The target was a VOC domain-containing protein from Bacillaceae. Its binding site consisted mainly of a helix and the loop following it, along with neighboring parts of the fold, and the binder was a nanobody.

Target sequence: MAFKIELFVIDLHQSIHFYQEILGCSLMKQGENSALFKNEDTFLLLTGESILDEDHYFKKRNLANKGVGVELILSVDDVNDHYEQITKVALGVIESPIKHQSWGATDFRVIDPDGYYIRLTSKG

Starting nanobody: EVQLVESGGGLVQPGGSLTLSCAASGFTFSDYHMAWYRQAPGKKRELVAGILVDGGAIYMDSVKGRFTISRDNAKNSVYLQMNSLRAEDTAVYYCAAVPVRGYGISLDYYYWGQGTLVTVSS

Residues were numbered sequentially along each chain, not by an antibody scheme. All structures and outcomes were computed rather than measured, with changes in binding read from how a structure prediction model rated each variant's interface.

At the start, the binder's H33 in CDR1 hydrogen-bonded to the backbone of target I94. In CDR2, L52 rested against target P97 and I58 against target T87, while I105 in CDR3 met target F18, V93 and P113. Framework D61 lay near the like-charged target E84. Each variant was built on the baseline, meaning the best design so far.

I58W+Y110W placed tryptophans at the CDR2 contact with target T87 and at a CDR3 position that grazed target L91 and G92. Predicted affinity fell sharply. No reliable pose emerged; the larger rings may have crowded the target helix, but neither mutation could be blamed alone.

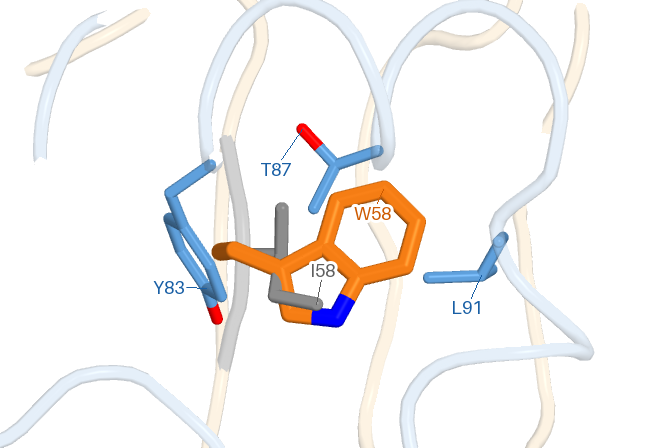
I58W laid onto the earlier design's pose near target Y83, T87 and L91, with the old side chain gray, the new one orange and target residues blue. Here and below, any dashes link polar atoms that lie close in one sampled model; the text counts only contacts that most of the models share.

L107R changed a CDR3 leucine that had no consistent contact with the target. Predicted binding was stronger, and this variant became the baseline. R107 only brushed target K88 and V89, but packing appeared elsewhere: binder H33 on target G92, framework L47 on target T87, and binder L52 on target S96. The benefit was probably indirect, through a change in how the nanobody sat.

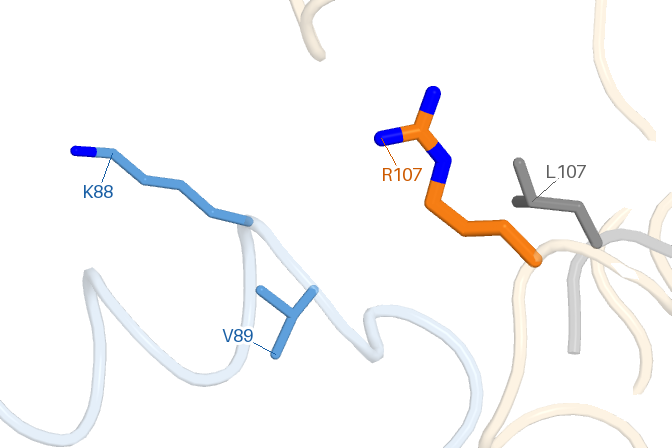
L107R beside target K88 and V89.

L52Q put a polar amide in place of the CDR2 leucine lying across target I94, S96 and P97. The result was a large predicted loss. The binder could no longer be placed with confidence, suggesting that this stretch of target loop needed a nonpolar partner.

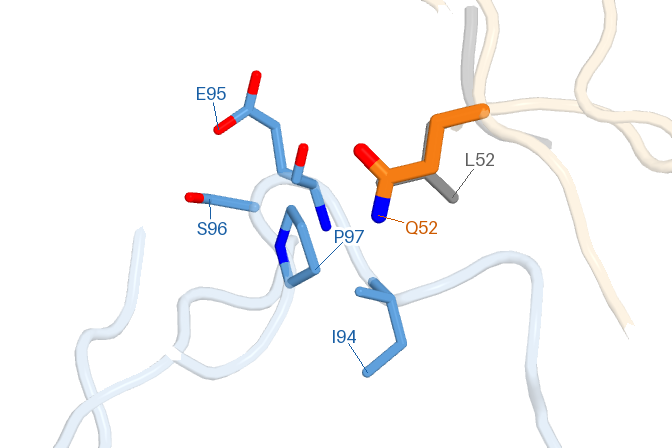
L52Q with target I94, E95, S96 and P97.

D54N neutralized a CDR2 aspartate close to the negatively charged target E95. It was computed to be favorable and joined L107R in the baseline. N54 hydrogen-bonded to the backbone of E95. Asparagine likely helped by removing repulsion and supplying a hydrogen-bond donor at nearly the same size.

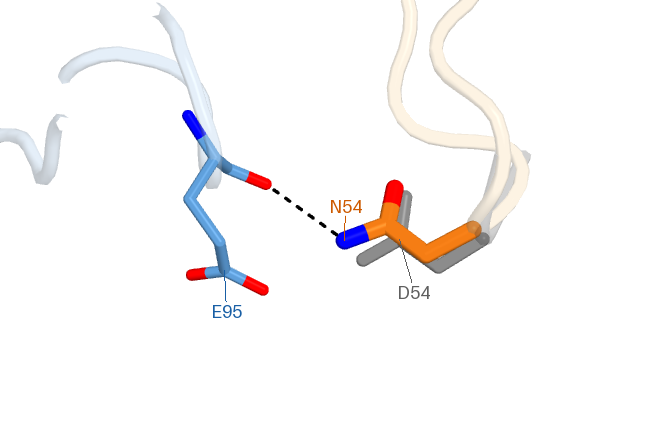
D54N next to target E95.

Y109L replaced a CDR3 tyrosine that made no lasting target contact. Predicted affinity was essentially unchanged, and the baseline stood. The leucine did not engage the target either. Binder G102 and I105 lost their contacts with target Q14, apparently at little cost.

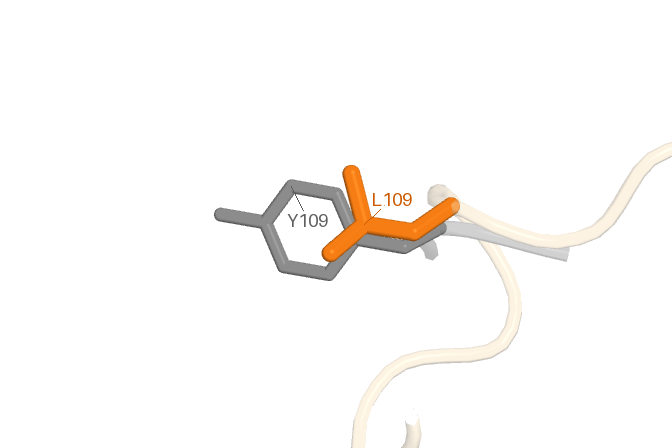
Y109L, with no target residue near enough to draw.

P99Q exchanged a CDR3 proline that lightly touched target G92. This variant was a far poorer predicted binder. Glutamine kept that touch, but binder I58 came off target P97, binder R101 came off target I111, and the G102 backbone bond to target Q14 disappeared. Proline's restricted backbone may have held CDR3 in a shape that supported the wider interface.

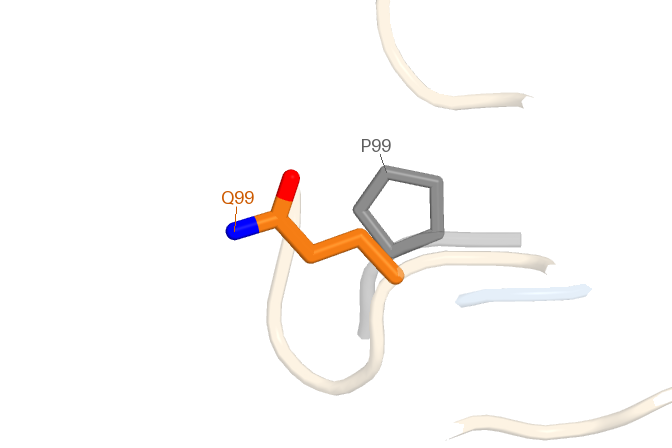
P99Q, with no target residue within drawing range.

G102N added a side chain to the CDR3 glycine whose backbone bonded to target Q14. Predicted binding stayed about level, so glycine was retained. Asparagine preserved the bond and leaned on target P113, which suggested room for a side chain but little reward for this one.

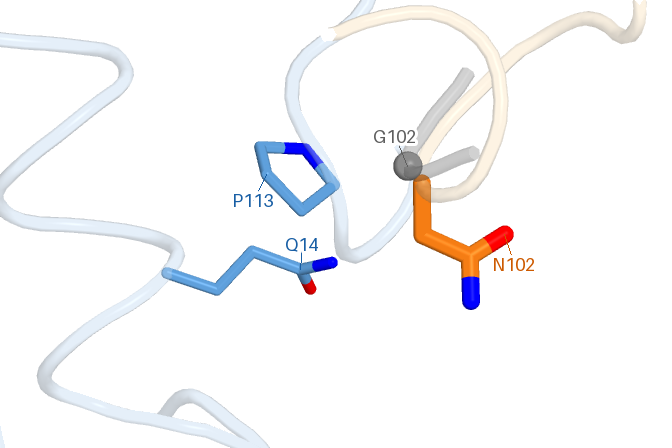
G102N with target Q14 and P113.

L52V shortened the CDR2 leucine spanning target I94, S96 and P97. Predicted affinity fell. Valine packed only against P97, and binder N54 lost its bond to target E95. Together with the larger loss for glutamine, this implied that the position needed both nonpolar character and leucine's reach.

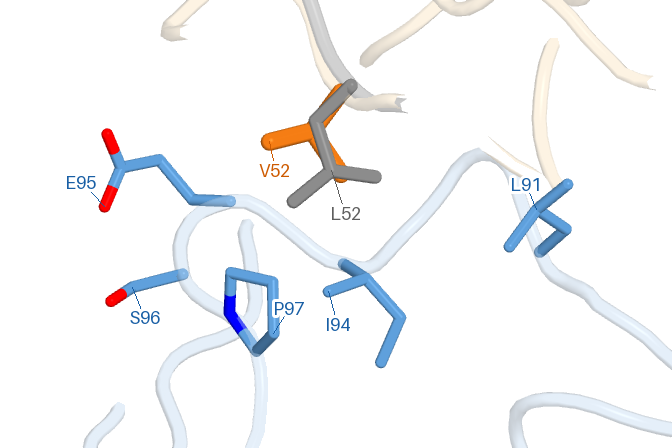
L52V among target L91, I94, E95, S96 and P97.

G102T put a branched, hydroxyl-bearing residue at the CDR3 glycine bonded to target Q14. It was computed to be about neutral and was not kept. Threonine hydrogen-bonded to the backbone of target P113 instead, seemingly an even trade.

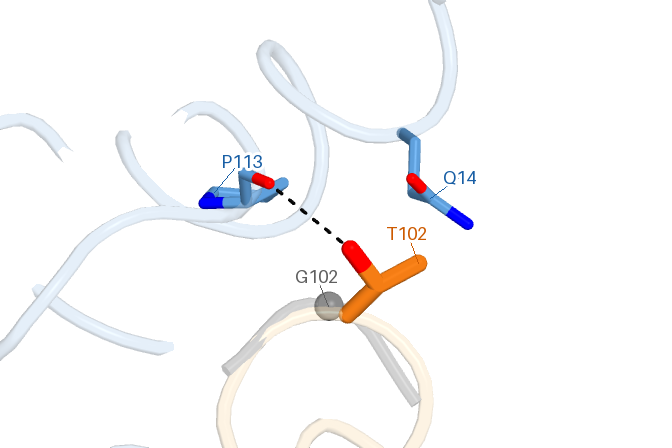
G102T near target Q14 and P113.

G56M+V100S altered two light contacts, CDR2 G56 with target P97 and CDR3 V100 with target G92. Predicted binding was weaker. S100 still grazed G92 and M56 settled on P97, but binder L52 lost target S96 and P97, and binder G102 lost its bond to target Q14. Methionine may have displaced the leucine, although its effect was not separated from the serine's.

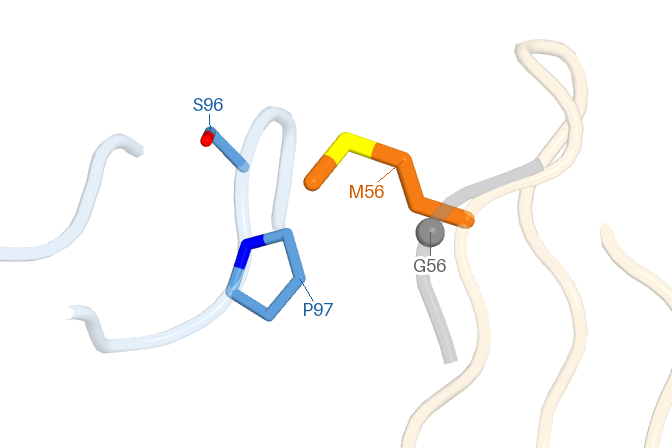
G56M beside target S96 and P97.

G56S gave a small polar side chain to the same glycine at the edge of target P97. There was no appreciable predicted change, and the baseline kept G56. Serine fitted against P97, so a small residue seemed tolerable here, though the added contact earned nothing.

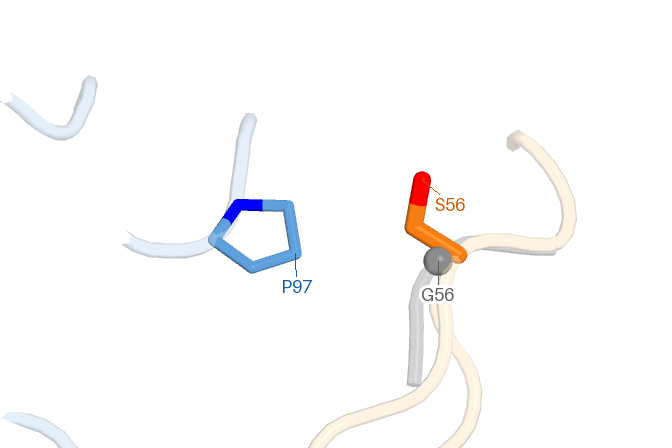
G56S with target P97.

F29I+V100L changed a CDR1 phenylalanine without persistent target contact and the CDR3 valine skimming target G92. Predicted affinity held roughly steady, and neither mutation was carried forward. Both new residues behaved like the old ones, though binder I105 slipped off target Q14. These peripheral positions appeared to accept hydrophobic substitutes.

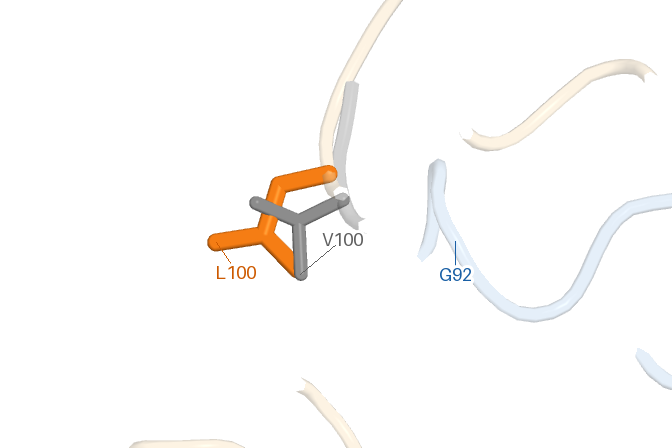
V100L near target G92.

V98S swapped the CDR3 valine resting on target L91 for a smaller, polar residue. It was computed to be strongly unfavorable. The model found no dependable pose, plausibly because serine could not replace a hydrophobic contact that anchored CDR3 to the helix.

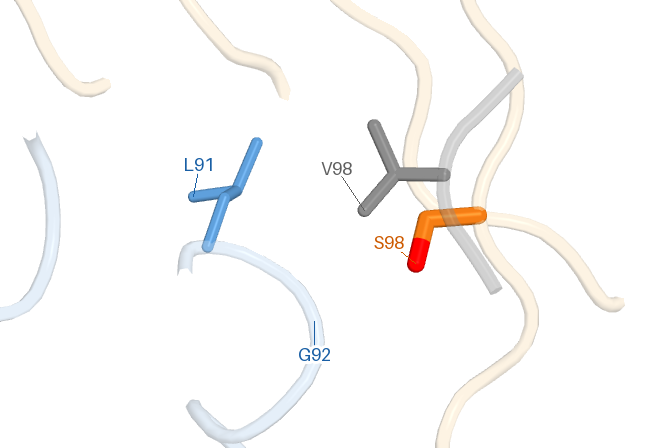
V98S with target L91 and G92.

N54D+R101E introduced two acidic residues. Binder N54 had bonded to the backbone of target E95, while R101 in CDR3 had shared a backbone-to-backbone hydrogen bond with target G92 and lain against target I111. A large predicted loss followed. Neither new residue held a stable contact, and binder I58 and G102 lost target P97 and Q14, respectively. Repulsion from the target's acidic E95, D112 and D114 was a likely cause. Aspartate at 54 had already compared poorly with asparagine, so the share due to R101E was unclear.

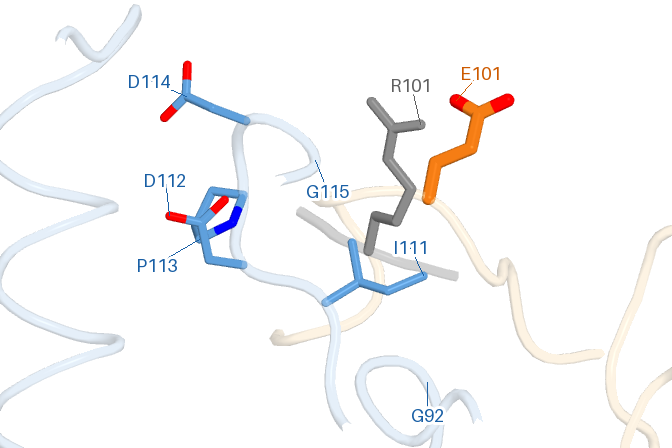
R101E with target G92, I111, D112, P113 and D114.

P99L substituted a hydrophobic side chain for the CDR3 proline bordering target G92. Predicted binding was much weaker. Leucine still brushed G92, but binder I58 left target P97, and binder G102 and I105 left target Q14. Since polar and nonpolar replacements fared alike, proline's backbone constraint was probably what mattered.

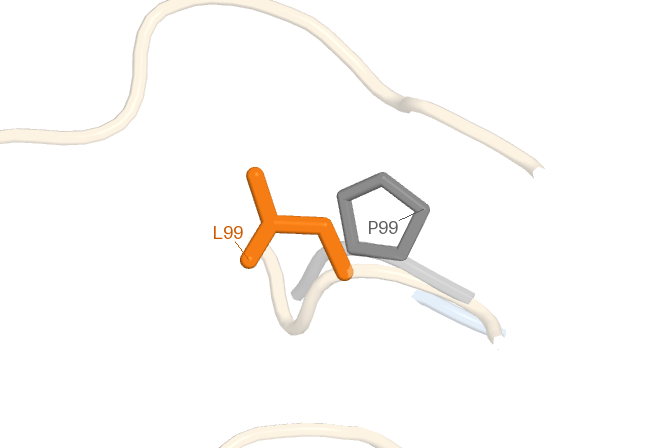
P99L, with no target residue close enough to show.

R101Y+G104I changed the CDR3 arginine contacting target G92 and I111, and a nearby glycine that skirted target A90 through V93. The pair gave a predicted gain and became the baseline. Y101 kept the backbone bond to G92 and covered target V93, E95 and I111, whereas I104 had no regular contact. Binder Y103 gained packing on target I10, D11 and Q14, as G102 and I105 let go of Q14. The aromatic ring may have suited this partly nonpolar surface, or isoleucine may have reshaped the loop; neither was tested alone.

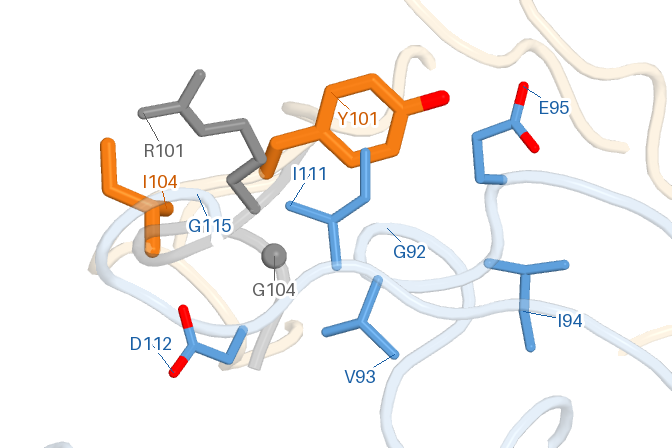
R101Y+G104I with target G92, V93, I94, E95, I111 and D112.

The best design overall carried D54N+R101Y+G104I+L107R. It was a far better predicted binder than the start, with moderate confidence in its modelled interface.

Final nanobody: EVQLVESGGGLVQPGGSLTLSCAASGFTFSDYHMAWYRQAPGKKRELVAGILVNGGAIYMDSVKGRFTISRDNAKNSVYLQMNSLRAEDTAVYYCAAVPVYGYIISRDYYYWGQGTLVTVSS

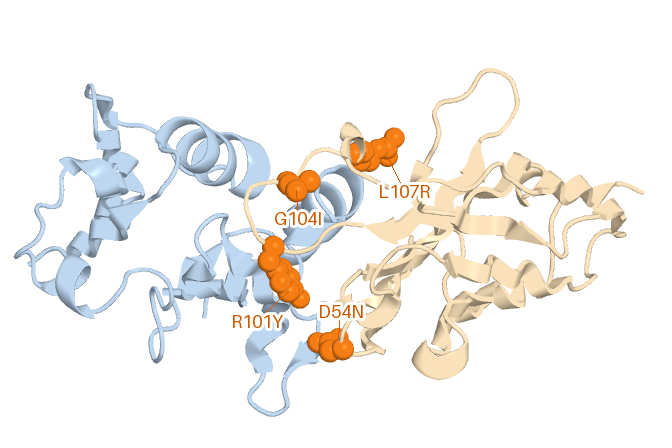
The whole final complex, with the target pale blue, the binder pale orange and side chains that differ from the start as orange spheres.

Against this target, the predictions favored nonpolar coverage of the helix and loop from Y83 to P97. The clearest cases were the binder's leucine at 52, reaching target I94, S96 and P97, and valine at 98 on target L91. Binder L47, I58, M60 and I105 extended that packing, though none was mutated alone. The favored design also bonded to the target backbone, through H33 to I94, a neutral N54 to E95, Y101 to G92, and Y103 to I10 and D11, with a further bond from Y103 to target D114.

In CDR3, the predictions preferred proline at 99, arginine at 107, and tyrosine at 101 paired with isoleucine at 104, while positions 102 and 109 tolerated the substitutions tried. They argued against polar residues at 52 or 98, a shorter side chain at 52, replacing P99, paired tryptophans at 58 and 110, G56M combined with V100S, and negative charge facing the target's acidic patch around E95.